Scientist: The target is a bacterial transcriptional regulator of the Rrf2 family: MSTNSRFTVAIHILTLLAHGGGEQMTSEYIAGSVNTHPVVIRRLLALLRDARLVTSQVGVGGGWQLMRSPKGITLRDIYRAVEGGPLFPLHSNTPNPRCPVGSTIQSALTGHFEEAQLALEKNLERTTVADLVQEVGALAR

The starting design is a 76-residue minibinder: DALAGLSPEERLDALFDREFAPVVDRVFDEAAAGAATPAHRAANRRAIERILDRYGELLPKEVREGARNFLGMFFN

The two are predicted to dock like this:
Amino acid sequence: MSTNSRFTVAIHILTLLAHGGGEQMTSEYIAGSVNTHPVVIRRLLALLRDARLVTSQVGVGGGWQLMRSPKGITLRDIYRAVEGGPLFPLHSNTPNPRCPVGSTIQSALTGHFEEAQLALEKNLERTTVADLVQEVGALAR
Amino acid sequence: DALAGLSPEERLDALFDREFAPVVDRVFDEAAAGAATPAHRAANRRAIERILDRYGELLPKEVREGARNFLGMFFN
């Protein structure tokens, strides 16, 4: 479960890069759009690069650009790149093994929580960065 | 020395980044490791607040607001 905006900010970064027609952008320019510090943007860009969604050109005048077509990047791809851990973590402790409920509840819930996770991810597969560029363009008019 | 030749304002930004970046790194590293407990999140939030208090109004508005917005986005 995420209690912060990293997924949303990652989507913003990729949509901005796609909206710019594939031109390279610096982390400073991107940070201006997101309205945050460039260090935060660079950490998110590193996660996106590790997932092969963006690439960078090193050195002075370097920048960031998409590594895939916007039509080929789903919200699920972004979710997997920047979110860690399960949506609903189970007990951090071991429940009482002498209790019939305590000894079985985590096993009983695992399948239900996995199904919820898969349903979320299946939904996120339906929207691409290209879709968002079109939607943002329509709303900005 | 990386600070040599920088204006006073540029030097201040570089010093702030040297303190701020490791905390940002820790926020991301703890989240990736599944170690972003409420206690760890509170400690990281406090560390950022202390850094912002130390530098305060000395920072350019964009830098200070950008770092404060990180708090709002990642520590609601």

Where do they meet?

Colleague: Binder helices 1 and 3 cover the target's Asn35 to Leu47 stretch and its N-terminal Asn4, Ser5 and Arg6. The site mixes nonpolar side chains, such as Val39 and Val40, with the charges of Arg6 and Arg43. All structures and binding effects here are computed, not measured.

Scientist: Binder Phe74 rests against target Asn4, Arg6 and Val40. Does F74Y reduce the predicted affinity?

Colleague: Yes, it seems to decrease. The mutant cannot be placed reliably on the target, so the reason is uncertain, though the added hydroxyl may fit poorly.

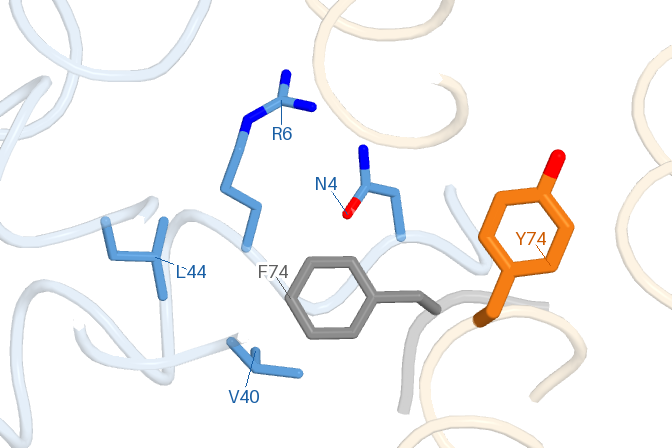
F74Y near target Asn4, Arg6 and Val40, with the old side chain gray, the new one orange and target residues blue. Only one of the repeated predictions is pictured each time, with dashes for its possible hydrogen bonds; the text goes by what most predictions agree on, which may be fewer bonds.

Scientist: F28W/F74V also changes binder Phe28, which lies against target Arg6, Val40, Arg43, Leu44 and Leu47. Is predicted binding lower or higher?

Colleague: Lower, with no dependable binding mode. Tryptophan may crowd its site or valine may leave a gap; the two cannot be separated.

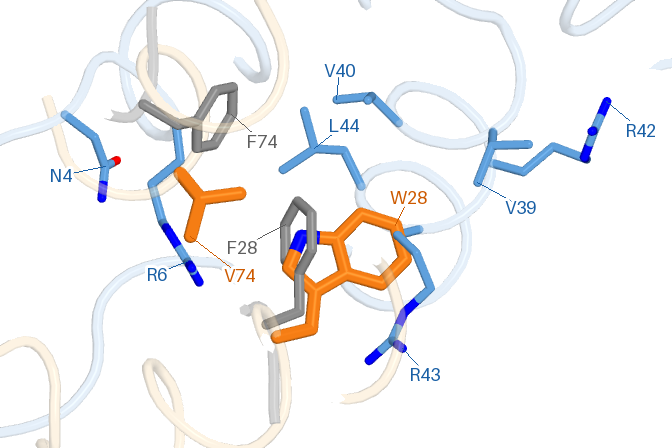
F28W/F74V, overlaid on the earlier pose, near target Arg6, Val40 and Arg43.

Scientist: In F16L/R41H, binder Phe16 only grazes target His37, and binder Arg41, on helix 2, grazes target Thr3 and Asn4. What is the predicted consequence?

Colleague: Decline, and a large one. The mutant's position is uncertain, and such faint contacts don't explain the loss.

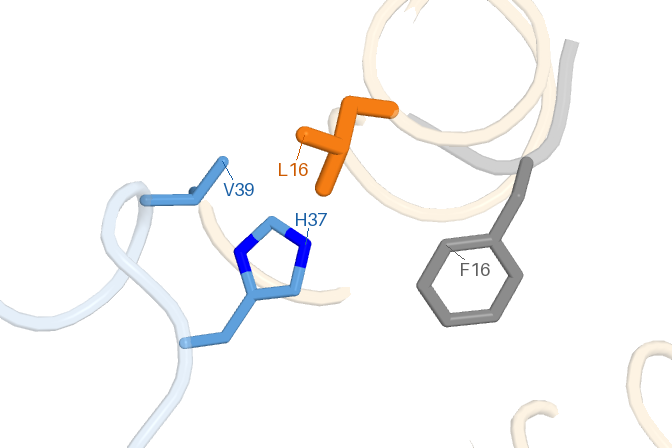
F16L, overlaid on the earlier pose, near target His37 and Val39.

Scientist: Binder Phe20 leans on target His37, and the backbone of binder Gly66 hydrogen-bonds to target Thr36. Does F20M/G66Y reduce the modelled affinity?

Colleague: Yes, it seems to fall sharply, and no convincing complex emerges. Tyrosine may not fit where the backbone comes so close, though losing the ring at 20 could also matter.

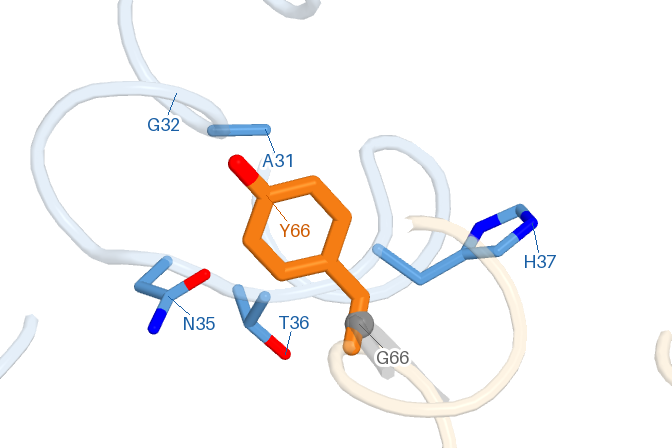
G66Y, overlaid on the earlier pose, near target Asn35, Thr36 and His37.

Scientist: D25N/F74E replaces binder Asp25, which forms a salt bridge with target Arg43, and the Phe74 ring beside target Arg6. Is predicted binding lower or higher?

Colleague: Higher, making this the best design so far. Glu74 stays against target Asn4 and forms a salt bridge with Arg6, while Asn25 holds Arg43 through side-chain and backbone hydrogen bonds. Binder Phe20 gains target Val39, although a few other contacts loosen and binder Arg41 now sits near the like-charged Arg6. Pairing an acid with Arg6 plausibly helps, but neither change is tested alone.

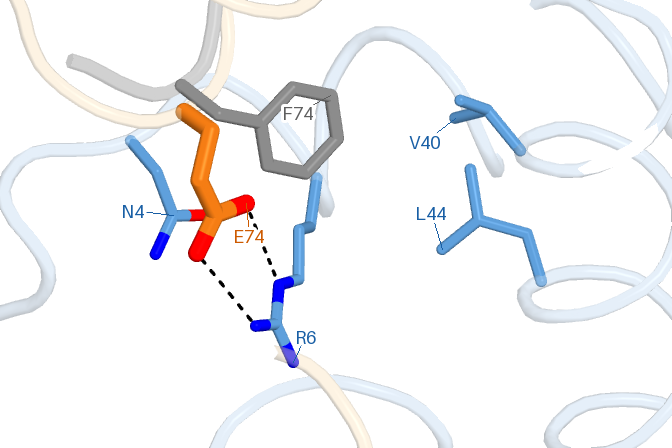
F74E near target Asn4, Arg6 and Val40.

Scientist: From that design, A31G/F70I changes binder Ala31, which brushes target Arg6, and Phe70, which covers target Val40. A verdict on the predicted effect?

Colleague: Decline, a steep one, with no trustworthy pose. Glycine may weaken helix 1, or isoleucine may cover Val40 less well than a ring.

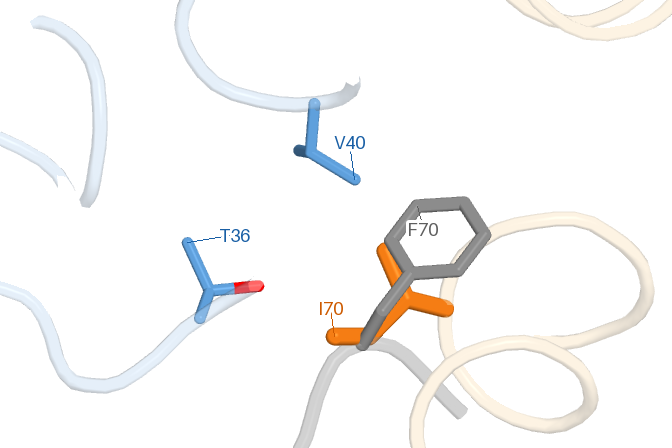
F70I near target Thr36 and Val40.

Scientist: Binder Phe28 now contacts target Arg6, Arg43, Leu44 and Leu47. Does F28A reduce the predicted affinity?

Colleague: Yes, it seems to drop greatly, and the binder has no clear placement. This change stands alone, suggesting that the ring is an anchor, spanning the leucines and the arginines' nonpolar stems as a methyl group cannot.

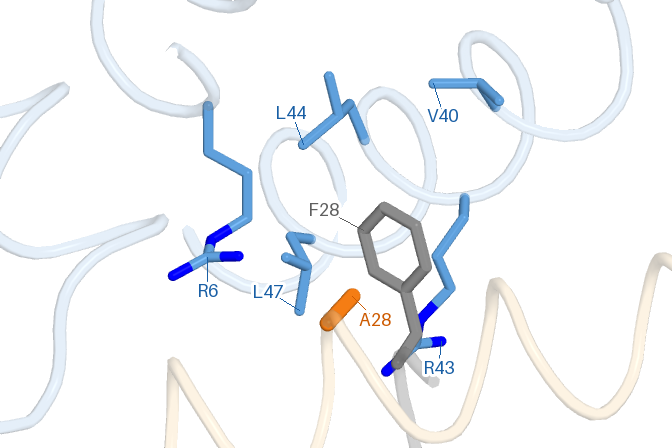
F28A near target Arg6, Arg43, Leu44 and Leu47.

Scientist: G66F alters the binder glycine whose backbone bonds to target Thr36. Is modelled binding lower or higher?

Colleague: Much lower, without a reliable pose. Together with the tyrosine mutant, this suggests that there is no room for a ring where helix 3 approaches the target loop.

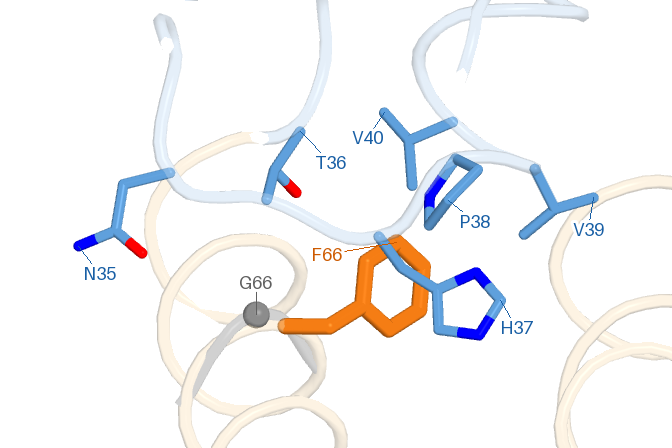
G66F, overlaid on the earlier pose, near target Asn35, Thr36 and His37.

Scientist: Binder Val24 sits against target Val39 and Val40, and binder Asp29 forms a salt bridge with target Arg43. How would you sum up the prediction for V24T/D29Y?

Colleague: A large decline. Tyr29 reaches target Leu47 and hydrogen-bonds to Asp50, but the salt bridge goes, as do binder Asn25's hydrogen bonds to Arg43. Thr24 only skims the valines. The new contacts probably cannot repay the weaker hold on Arg43 and the valine patch.

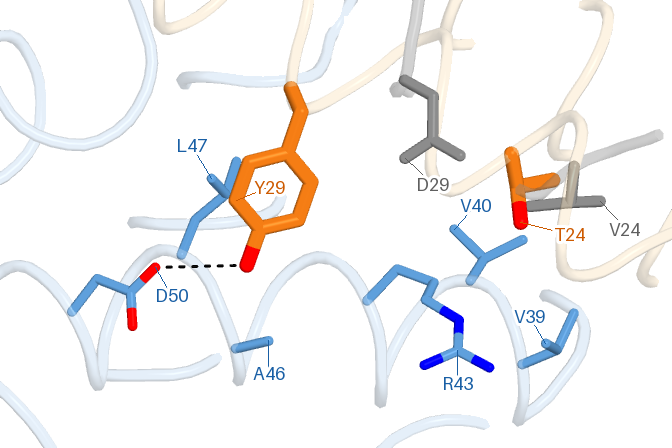
V24T/D29Y near target Val39, Val40, Arg43, Leu47 and Asp50.

Scientist: Binder Phe16 and Val27 lightly touch target His37 and Arg6, respectively. Does F16L/V27A reduce the predicted affinity?

Colleague: Yes, it seems to decrease greatly, leaving the pose unresolved. The contacts offer little explanation; smaller side chains might weaken the binder's own core.

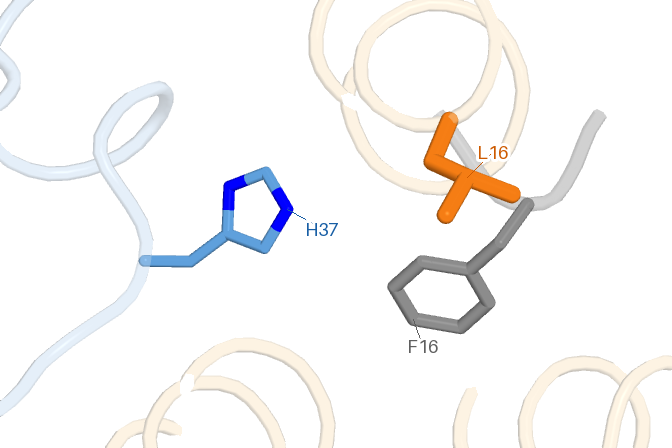
F16L near target His37.

Scientist: F16S changes only that binder phenylalanine at the edge of target His37. Is predicted binding lower or higher?

Colleague: Far lower, again with uncertain placement. Phe16 therefore seems to matter in itself, perhaps by supporting the binder's fold, which would also fit both leucine mutants.

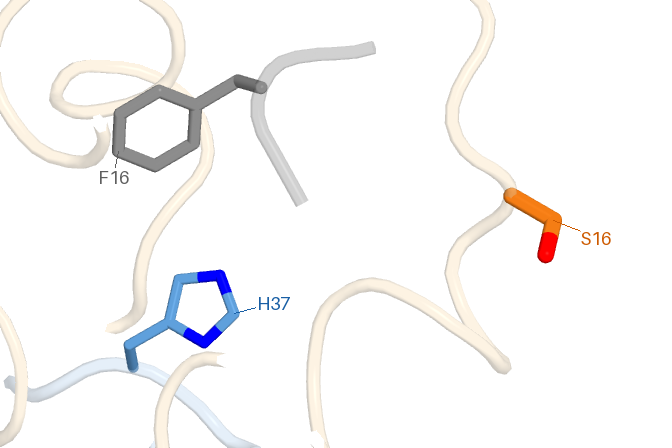
F16S, overlaid on the earlier pose, near target His37.

Scientist: N25D/F28A restores aspartate where binder Asn25 hydrogen-bonds to target Arg43, and removes the ring lying against target Leu44 and Leu47. What is predicted?

Colleague: Decline, a severe one, with no settled complex. F28A does that alone, so we learn only that aspartate doesn't rescue it.

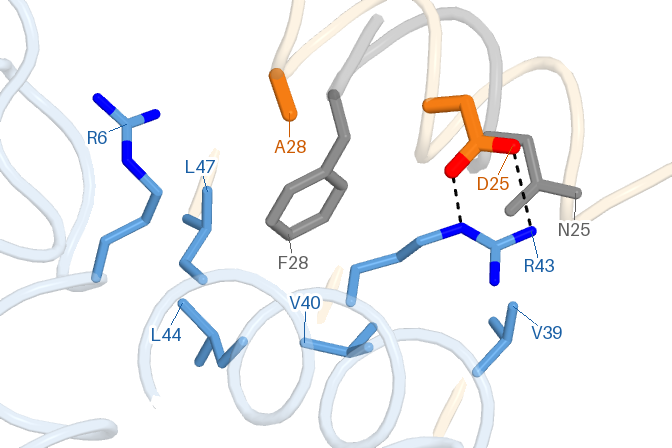
N25D/F28A near target Arg6, Arg43, Leu44 and Leu47.

Scientist: V24W/F70L changes binder Val24 and Phe70, which both contact target Val40. Does it reduce the modelled affinity?

Colleague: Yes, it seems to fall a long way, and the pose is doubtful. Tryptophan may be too bulky for the valine patch, or leucine a poor substitute for the ring.

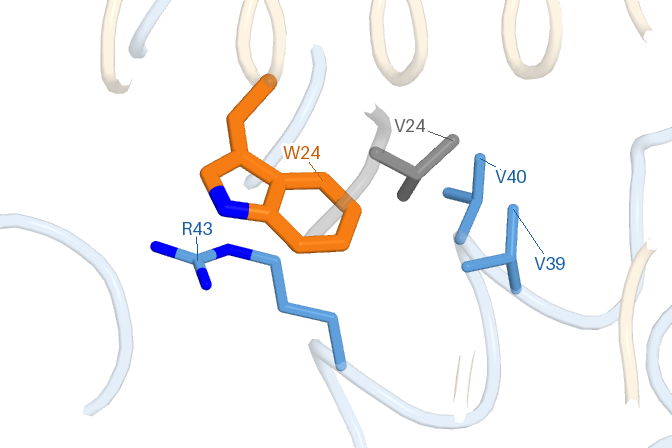
V24W near target Val39, Val40 and Arg43.

Scientist: V24T/V27F changes binder Val24, on the target's two valines, and Val27, just within reach of target Arg6. Is predicted binding lower or higher?

Colleague: Much lower, with no credible placement. Threonine brings a hydroxyl to a nonpolar patch, and phenylalanine may crowd its neighbors. Either could be responsible.

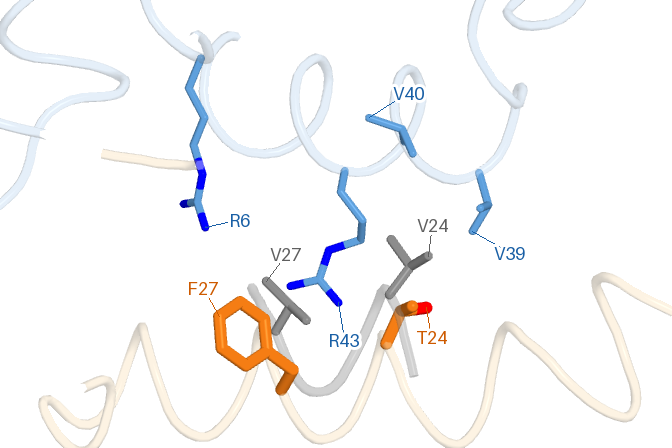
V24T/V27F, overlaid on the earlier pose, near target Arg6, Val39 and Val40.

Scientist: Binder Val63, on helix 3, makes only glancing contact with target His37. A verdict on the predicted effect of V63S?

Colleague: Improvement, so it joins the best design so far. Ser63 still only grazes His37, but binder Phe16 settles against that histidine, and binder Asp17 meets target Val39 and forms a salt bridge with Arg42. Backbone hydrogen bonds from binder Asn25, Gly66 and Met73 are lost. The smaller side chain may let the helices reseat, though its own contacts don't explain the gain.

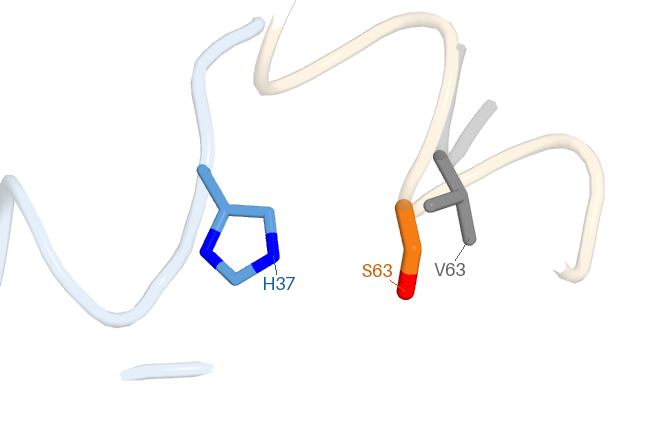
V63S near target His37.

Scientist: D17T/A31S replaces that Asp17, now paired with target Arg42, and binder Ala31, at the fringe of target Arg6. Does it reduce the predicted affinity?

Colleague: No, affinity seems to increase, and both changes are kept. Ser31 hydrogen-bonds to Arg6, while Thr17 gives up the salt bridge and only brushes target His37 and Val39. Binder Gly66 and Met73 regain their backbone bonds to target Thr36 and Ser5, though Phe16 eases off His37. Another polar partner for Arg6 may help, but the credit cannot be divided.

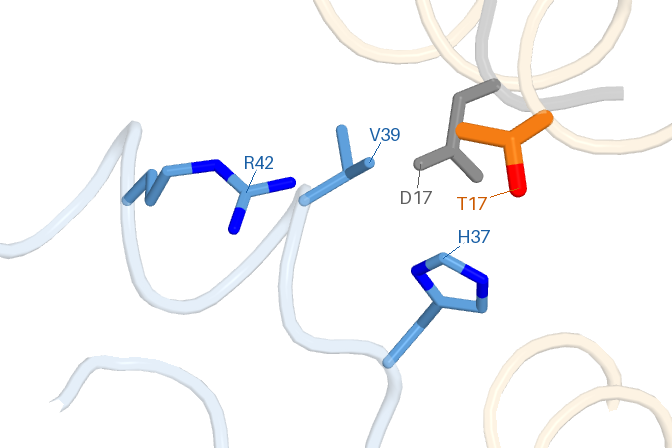
D17T near target His37, Val39 and Arg42.

Scientist: Binder Phe20 lies across target His37 and Val39, and binder Ala21 touches Val39. Is predicted binding lower or higher after F20S/A21G?

Colleague: Far lower. Ser20 hydrogen-bonds to His37, but Gly21 hardly reaches the target, binder Val24 leaves target Val40, and Gly66 loses its bond to Thr36. The new hydrogen bond probably cannot replace the lost nonpolar cover, and glycine may also loosen the helix.

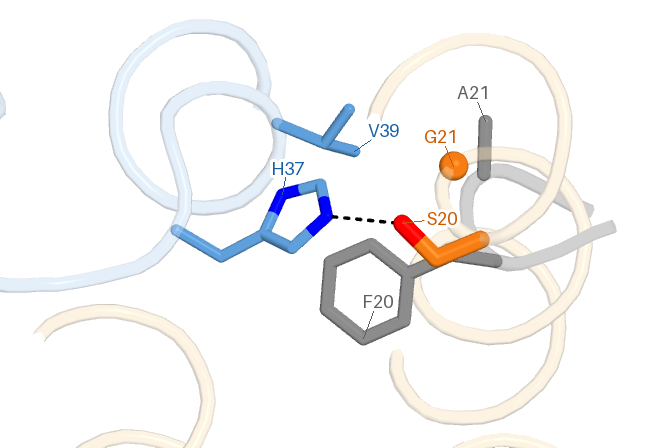
F20S/A21G near target His37 and Val39.

Scientist: Which design is best overall?

Colleague: The one carrying D17T/D25N/A31S/V63S/F74E, with a confidently modelled interface and far better predicted binding than the start: DALAGLSPEERLDALFTREFAPVVNRVFDESAAGAATPAHRAANRRAIERILDRYGELLPKESREGARNFLGMEFN

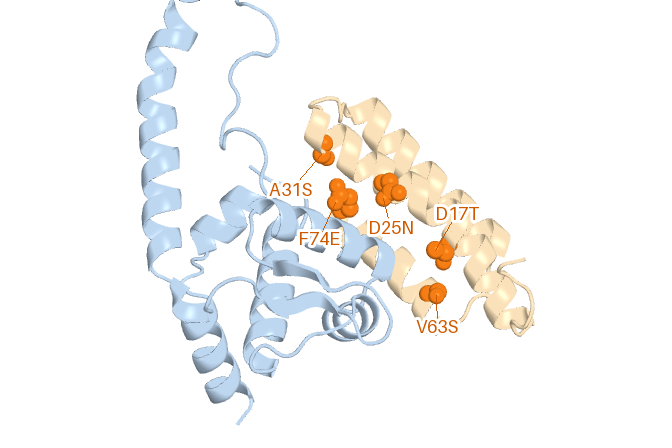
The final complex, with the target pale blue, the binder pale orange and side chains that differ from the start as orange spheres.

Scientist: So what does this target want from a binder?

Colleague: The predictions favor a nonpolar center with polar partners for the arginines. Binder Phe28 lies against target Leu44 and Leu47, while Phe20, Ala21, Val24 and Phe70 cover the His37, Val39 and Val40 patch. Target Arg6 is met by an acid at binder position 74 and a hydroxyl at 31, and target Arg43 by Asn25 and Asp29. Helix 3 stays close, with Gly66, Asn69 and Met73 hydrogen-bonding to the target's loops, and serine is preferred to valine at 63.

The predictions argue against removing the rings at 16 or 28, or adding one at 66, even though Phe16 makes little contact. They also disfavor tyrosine at 74 and, less certainly because those changes come in pairs, substitutions at 20, 24 and 70.